Shaping a minibinder for the ferredoxin-like domain of a uL30-like ribosomal protein

An isoleucine sits on a loop between a glutamine and a glycine, a greasy spot in a site rich in lysine and arginine. It belongs to our target, a large ribosomal subunit protein with a uL30-like ferredoxin-like fold.

The target sequence is: MIAIIRIRGQIGLRKDVAETFKRLRLGKKYTCVLIEPTKENLGMISKLRNFAAYGEIDEETKKELIEKRGKKNKDGKLKPFFRLHPPRGGIKSKVHFPKGILGDNKEKINDLIRRML

The starting minibinder, 94 residues long, is: DRRFIRKLKRKARRTRSRSLKRFYRTLYRSAKEGADTYDELEAEGGDEDDDDEDEKFGVDWEEFYDDALEYIDENVRSKSDRRNLRRTVRRAQQ

In silico complex, binder last:
């Protein structure tokens, strides 16, 4: 399962990137979604390489994310997105992992998520 | 705010500096895209059943202005250009 965290705001986005964020329910900066690594979903993630942080979420981090940031709609079902805080310690660089936060953080996405809870 | 969008368009036209003009055009396009998306959603639906604020696109002008200030600070190297662009955004926040 892949976690995606929107890092870039709405200024200077190409239309295809903006549409991809809309499809994934990543409407605001620092929103997080969990998706299955299907071929279609991986295709969408590839468009976000310069605008979001993503990687494989583990079960412990997923449980903590749901406990701390999970919200339910009026039907009692968990909303498909999570609103996170800006990361503690700030963002050092908006270049690609490992020098910065953007793109595939692999398992380090779990550390990033915990800094944003 | 349509008045802010018109102001950005005017500044993009009137500004002689190529770099400053480019930044005004970027801000203008982003603001117009957000406003046009909001207008489309209102025209299509008007459906209040799914009105979660966390799902809004380009509608929250407070967030847009904050994003614009961040973009300016990160992408505009010239001090005078940053001051010009930030002044325009901060006036709109008032």
């Amino acid at each position: 399962m892949i976690a995606i965290i929107r890092i870039r705001g709405q200024i200077g986005l190409r239309k295809d990137v903006a549409e991809t964020f809309k499809r994934l329910r990543l409407g605001k900066k620092y929103t997080c979604v969990l998706i299955e690594p299907t071929k279609e979903n991986l295709g969408m993630i590839s468009k976000l390489r310069n605008f979001a942080a993503y990687g494989e979420i583990d079960e412990e981090t997923k449980k903590e994310l749901i406990e701390k940031r999970g919200k339910k709609n009026k039907d009692g079902k968990l909303k498909p997105f999570f609103r996170l805080h800006p990361p503690r310690g700030g963002i050092k660089s908006k270049v690609h992992f490992p020098k910065g936060i953007l793109g595939d953080n692999k398992e380090k996405i779990n550390d990033l998520i915990r800094r944003m809870l | 705010d349509r008045r802010f969008i018109r102001k950005l368009k005017r500044k993009a036209r009137r500004t002689r500096s190529r770099s400053l003009k480019r930044f005004y055009r970027t801000l203008y396009r982003s603001a117009k895209e957000g406003a046009d998306t909001y207008d489309e959603l209102e025209a299509e639906g008007g459906d209040e059943d799914d009105d979660d604020e966390d799902e809004k696109f380009g509608v929250d002008w407070e967030e847009f202005y904050d994003d614009a200030l961040e973009y300016i600070d990160e992408n505009v190297r010239s001090k005078s250009d940053r001051r010009n662009l930030r002044r325009t955004v901060r006036r709109a926040q008032q």

At the outset, binder helices 2 and 3 surround that isoleucine, target Ile11, while the acidic loop between them reaches target Arg25, Phe81 and Arg83. Every structure here is computed, and every effect on binding is a prediction drawn from the modelled interface, with nothing measured. Each candidate is built on the best design so far, called the baseline, and compared with it.

What is the verdict on D67Y + E70Y? Detrimental, by prediction. In the baseline, both helix 3 acids form salt bridges with target Lys29, and binder Glu70 also pairs with target Lys94. The candidate cannot be placed reliably, so the tyrosines' contacts are unknown. Lost charge pairing is a plausible cause, though neither change is tested alone.

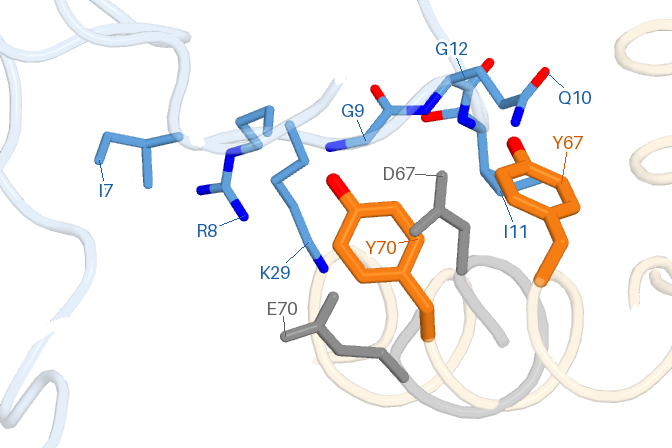
D67Y + E70Y overlaid on the baseline pose near target Ile7 to Gly12 and Lys29, with old side chains gray, new ones orange and target residues blue. Throughout, dashed lines are the polar contacts of just the one model drawn; only those that persist from model to model count as bonds in the text.

K7R + S30L binds about as well as the baseline: true or false? False; it is predicted to bind better. Binder position 7 makes no lasting contact either way. On helix 2, Ser30 touches target Ile11 and hydrogen bonds to the Gly12 backbone, whereas Leu30 packs against both and bonds to Gly12 backbone to backbone. Leucine may suit this nonpolar patch better. Binder Thr37 and Tyr38 also gain contacts, while Leu27 and Tyr71 lose their packing on target Ile11. Both changes are kept.

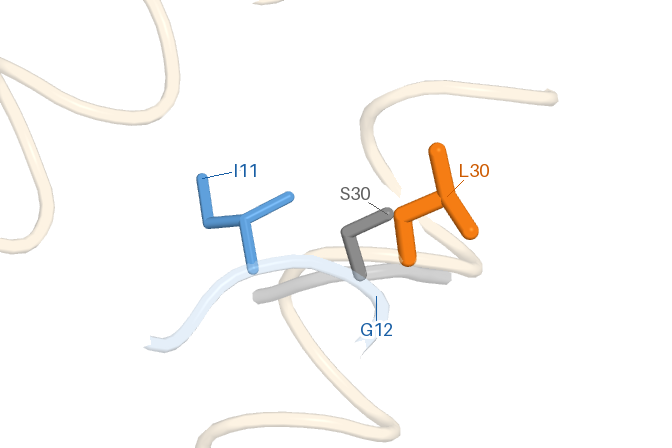
S30L beside target Ile11 and Gly12, with the old binder overlaid on the new pose.

Is F64M worse at binding than the baseline? No, it is modelled as better, and it is carried forward. This helix 3 position rests against target Gln10 and Ile11 with either side chain. Flexible methionine may let its neighbours settle, since binder Glu33, Thr37 and Glu63 gain contacts with target Gly12, Leu13 and Gly9, respectively.

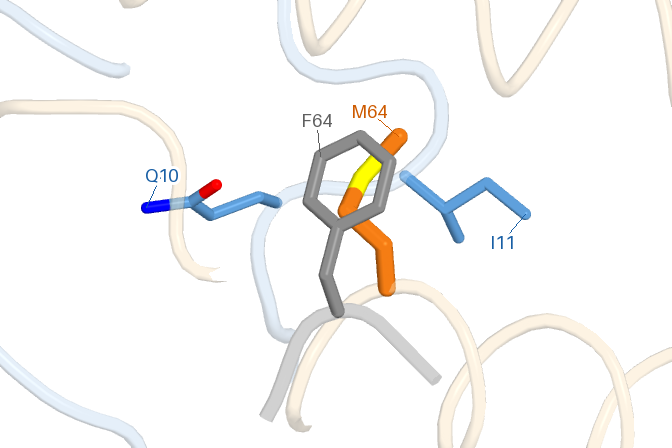
F64M beside target Gln10 and Ile11.

How should we judge D47E? Neutral, as computed, so the baseline stays. In the binder loop, Asp47 has no steady partner, and the longer glutamate only grazes target Arg25. Binder Glu33 and Met64 lose some packing, at no apparent cost.

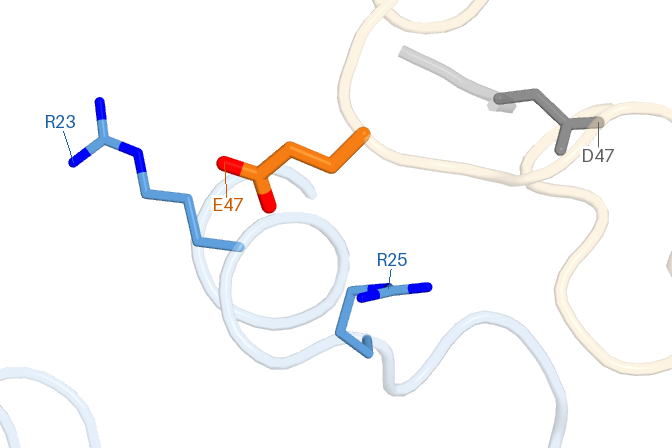
D47E near target Arg23 and Arg25, with the old binder overlaid on the new pose.

Suppose we claim that L30R + E63R matches the baseline. Does that hold? No; predicted binding is far worse. Binder Arg30 still touches target Gly12 but gives up leucine's backbone bond and its packing on target Ile11. On helix 3, Glu63 lies against target Gly9 and Lys29, whereas Arg63 ends up near target Arg83. Lost packing and repulsion between like charges could both contribute.

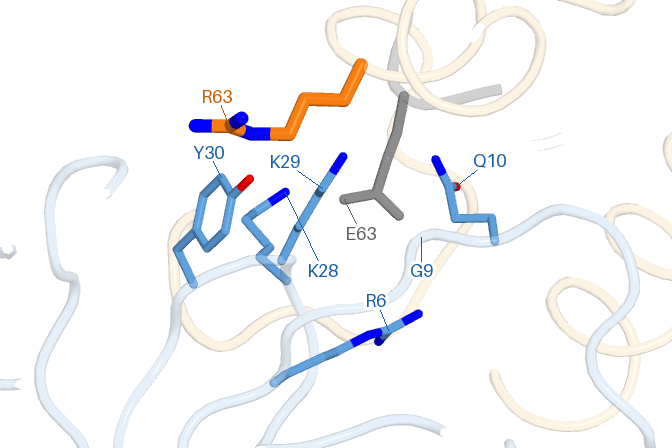
E63R with target Arg6, Gly9, Gln10, Lys28, Lys29 and Tyr30.

Does E40V + D50H bind less well than the baseline? Yes, it is predicted to. Glu40 on helix 2 forms a salt bridge with target Lys15, which valine merely brushes. In the binder loop, Asp50 scarcely reaches target Lys74, and histidine finds no regular partner. The missing salt bridge seems the likelier cause, but the two changes are not separated.

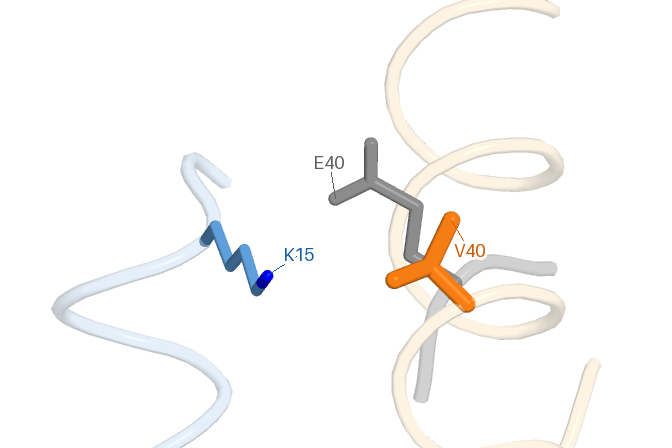
E40V beside target Lys15.

What is the call on G34M + E55Y? Detrimental, according to the prediction. Gly34 on helix 2 lies just at the edge of target Gln10, Gly12 and Leu13. Methionine there packs against Gln10, but binder Leu30 and Glu33 lose hold of target Gly12, which suggests crowding. In the binder loop, Tyr55 touches target Arg25 and Phe81 but cannot replace glutamate's salt bridge to that arginine.

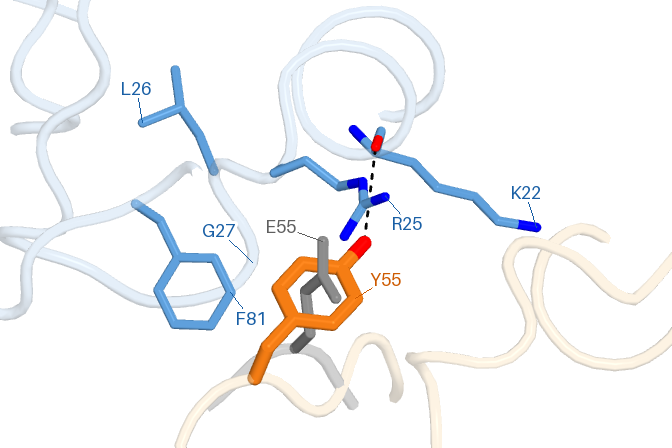
E55Y among target Lys22, Arg25, Leu26, Gly27 and Phe81.

True or false: D47E + G58R leaves binding about the same? False; computed binding improves, and both loop changes join the baseline. Binder position 47 has no steady contact before or after. Binder Gly58 makes a backbone hydrogen bond to target Gln10, which Arg58 only skims, while binder Phe57 gains packing on target Ala18. Since D47E alone is neutral, G58R probably matters, alone or in combination, but the contacts do not clearly explain why.

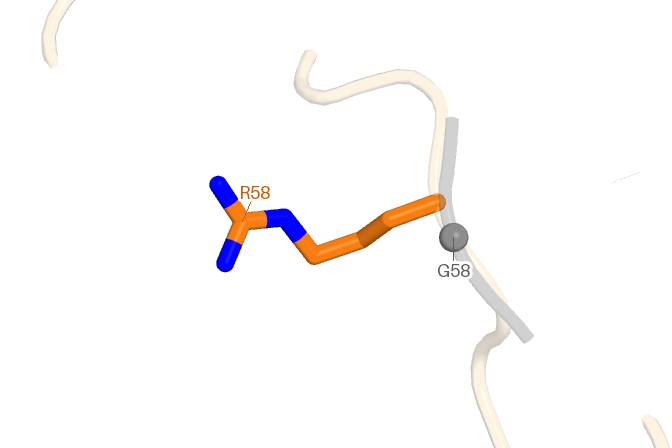
G58R, with no target residue near enough to be drawn.

Is F23N + E33M a weaker binder than the baseline? No, it is expected to be stronger, and both changes are retained. On helix 2, position 23 stays out of steady contact. Binder Glu33 touches only target Gly12, whereas Met33 also reaches target Leu13. A nonpolar side chain meeting a leucine is a reasonable source of the gain, although an indirect effect of F23N remains possible.

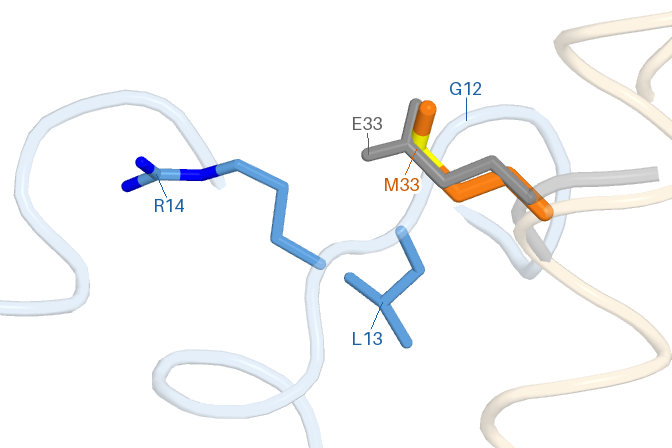
E33M beside target Gly12, Leu13 and Arg14.

What is the verdict on G34D + E74S? Strongly detrimental, by prediction. Unlike glycine, binder Asp34 hydrogen bonds to the backbone of target Ile11, Gly12 and Leu13, yet binder Leu30 and Met33 lose their contacts with Gly12. On helix 3, Ser74 gives up glutamate's salt bridges to target Arg8 and Lys94. The new hydrogen bonds apparently cannot repay these losses.

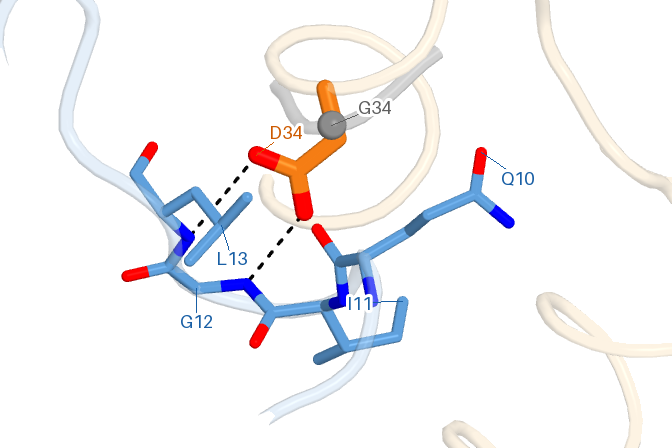
G34D beside target Gln10, Ile11, Gly12 and Leu13.

Is it true that L30S + Y38M binds about as well as the baseline? No; it is modelled as far worse. Binder Ser30 still touches target Ile11 but lacks leucine's packing on Gly12. Tyr38, also on helix 2, packs against target Gln10 and Leu13 and hydrogen bonds to target Arg6 and the Gly27 backbone. Methionine, with neither ring nor hydroxyl, lies against target Gly27 and Lys28 instead. The binder shifts position, perhaps because two anchors weaken together.

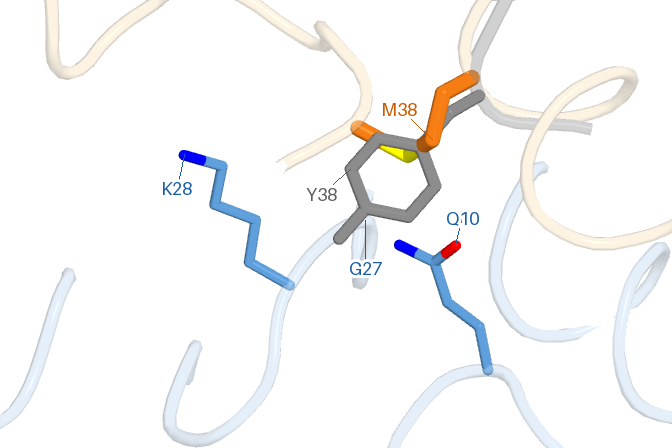
Y38M near target Gln10, Gly27 and Lys28, with the old binder overlaid on the new pose.

Does Y38K + L41Q fall short of the baseline? Yes, its predicted binding is worse. Of tyrosine's partners, binder Lys38 keeps only target Gln10. Further along helix 2, Leu41 nestles against target Lys15, Ala18 and Glu19, and glutamine trades that packing for a hydrogen bond to the Ala18 backbone. Binder Phe57 loses contacts too. Both replacements probably cover this surface less well.

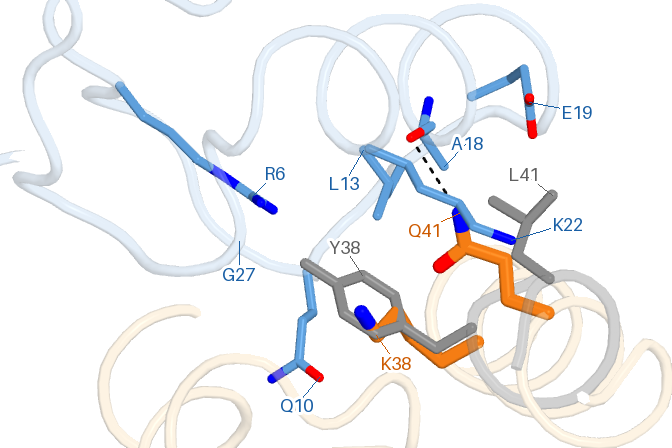
Y38K + L41Q among target Arg6, Gln10, Leu13, Ala18, Glu19, Lys22 and Gly27.

How does D60K fare? It is computed to be strongly detrimental. Asp60 in the binder loop forms a salt bridge with target Lys28 and a backbone hydrogen bond to target Gln10. Lysine keeps the hydrogen bond but loses the bridge. The pose moves, and binder Leu30 and Thr37 lose hydrogen bonds to the target loop. As a lone change, this suggests that the acid helps hold the whole binder in register.

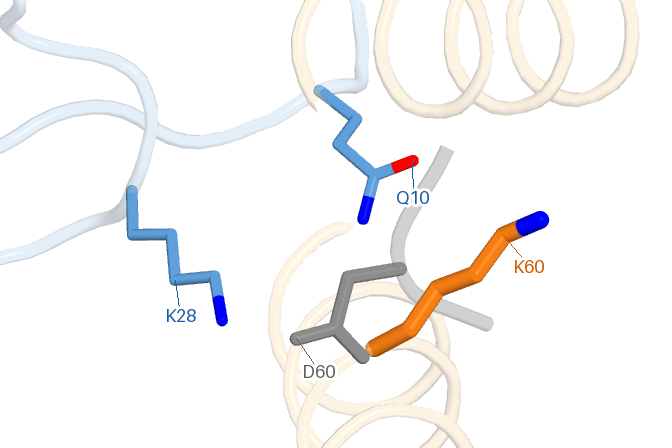
D60K beside target Gln10 and Lys28.

L27E and the baseline bind about equally: true or false? False; the candidate is predicted to bind worse. Either side chain at this helix 2 position only grazes target Ile11, so direct contacts do not explain the result. Elsewhere, hydrogen bonds are reshuffled, including the loss of one from binder Tyr38 to target Gly27.

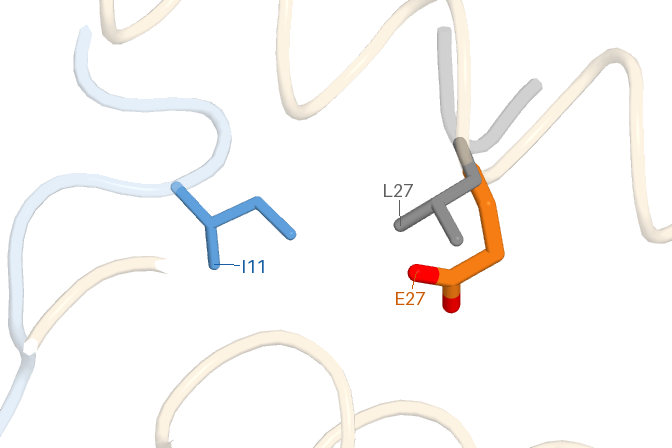
L27E near target Ile11.

Is L41W worse at binding than the baseline? Yes, in the prediction it is. Tryptophan keeps leucine's packing on target Ala18 and Glu19 but leans on Lys22 in place of Lys15. Binder Glu44 loses its salt bridge to target Lys15, and binder Tyr38 its bond to target Gly27. The large ring may fit poorly against the target helix, so being hydrophobic seems not to be enough here.

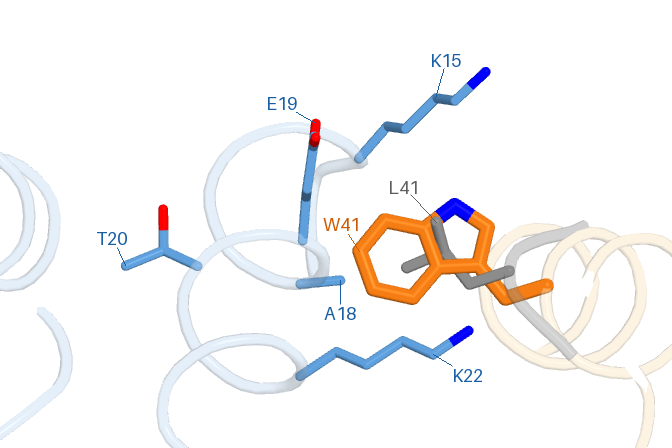
L41W beside target Lys15, Ala18, Glu19, Thr20 and Lys22.

What should we make of T37R + D67T? Strongly detrimental, as modelled. On helix 2, Arg37 still touches target Lys15 but lacks threonine's hydrogen bond to the target Leu13 backbone. On helix 3, Thr67 keeps the packing on target Gly9 and Ile11 but loses aspartate's bond to the Gln10 backbone and its salt bridge with Lys29. Packing survives at both positions, which points to the polar contacts, without singling out either change.

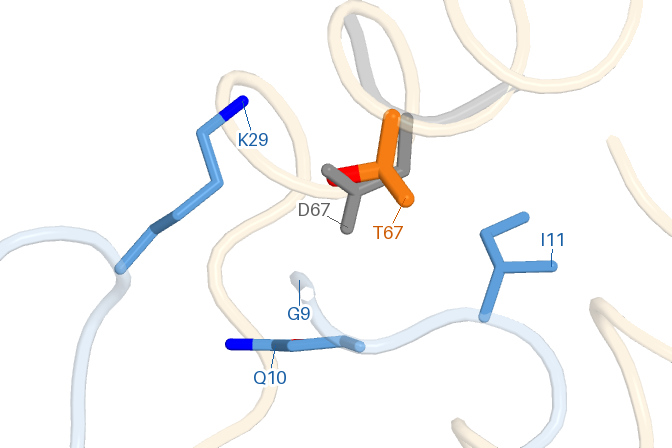
D67T beside target Gly9, Gln10, Ile11 and Lys29.

The best design overall carries K7R + F23N + S30L + E33M + D47E + G58R + F64M. It is predicted to bind far better than the start, and its interface is modelled with confidence.

Its sequence is: DRRFIRRLKRKARRTRSRSLKRNYRTLYRLAKMGADTYDELEAEGGEEDDDDEDEKFRVDWEEMYDDALEYIDENVRSKSDRRNLRRTVRRAQQ

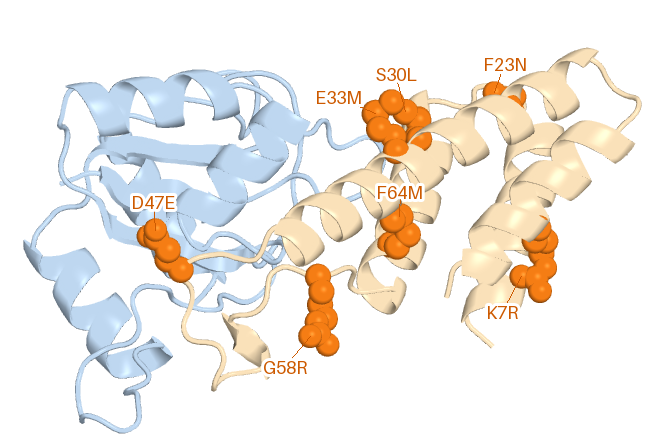
The whole final complex, with the target pale blue, the binder pale orange and side chains that differ from the start as orange spheres.

So what does this target want? Around its loop from Gln10 to Leu13, the predictions favor leucine or methionine, as in binder Leu30, Met33 and Met64, with tiny Gly34 leaving room. Of these, only Met64 is tested in isolation. Along helix 2, they favor designs that keep Thr37 for its hydrogen bond, Tyr38 for both packing and hydrogen bonding, and a medium-sized Leu41 against the target helix. Binder Phe57 adds packing nearby, though it is never varied.

Around that core, the predictions favor acids facing the target's positive charges: binder Asp60 at target Lys28 most clearly, then Glu40 at Lys15, Glu55 at Arg25, Asp67 and Glu70 at Lys29, and Glu74 at Arg8 and Lys94. They argue against removing or reversing those acids, enlarging binder position 34, and placing positive side chains at 30, 37, 38 or 63, though most of this evidence comes from paired changes. Single changes also disfavor tryptophan at 41 and glutamate at 27, so bulk and negative charge are best placed only where the target offers room or a partner.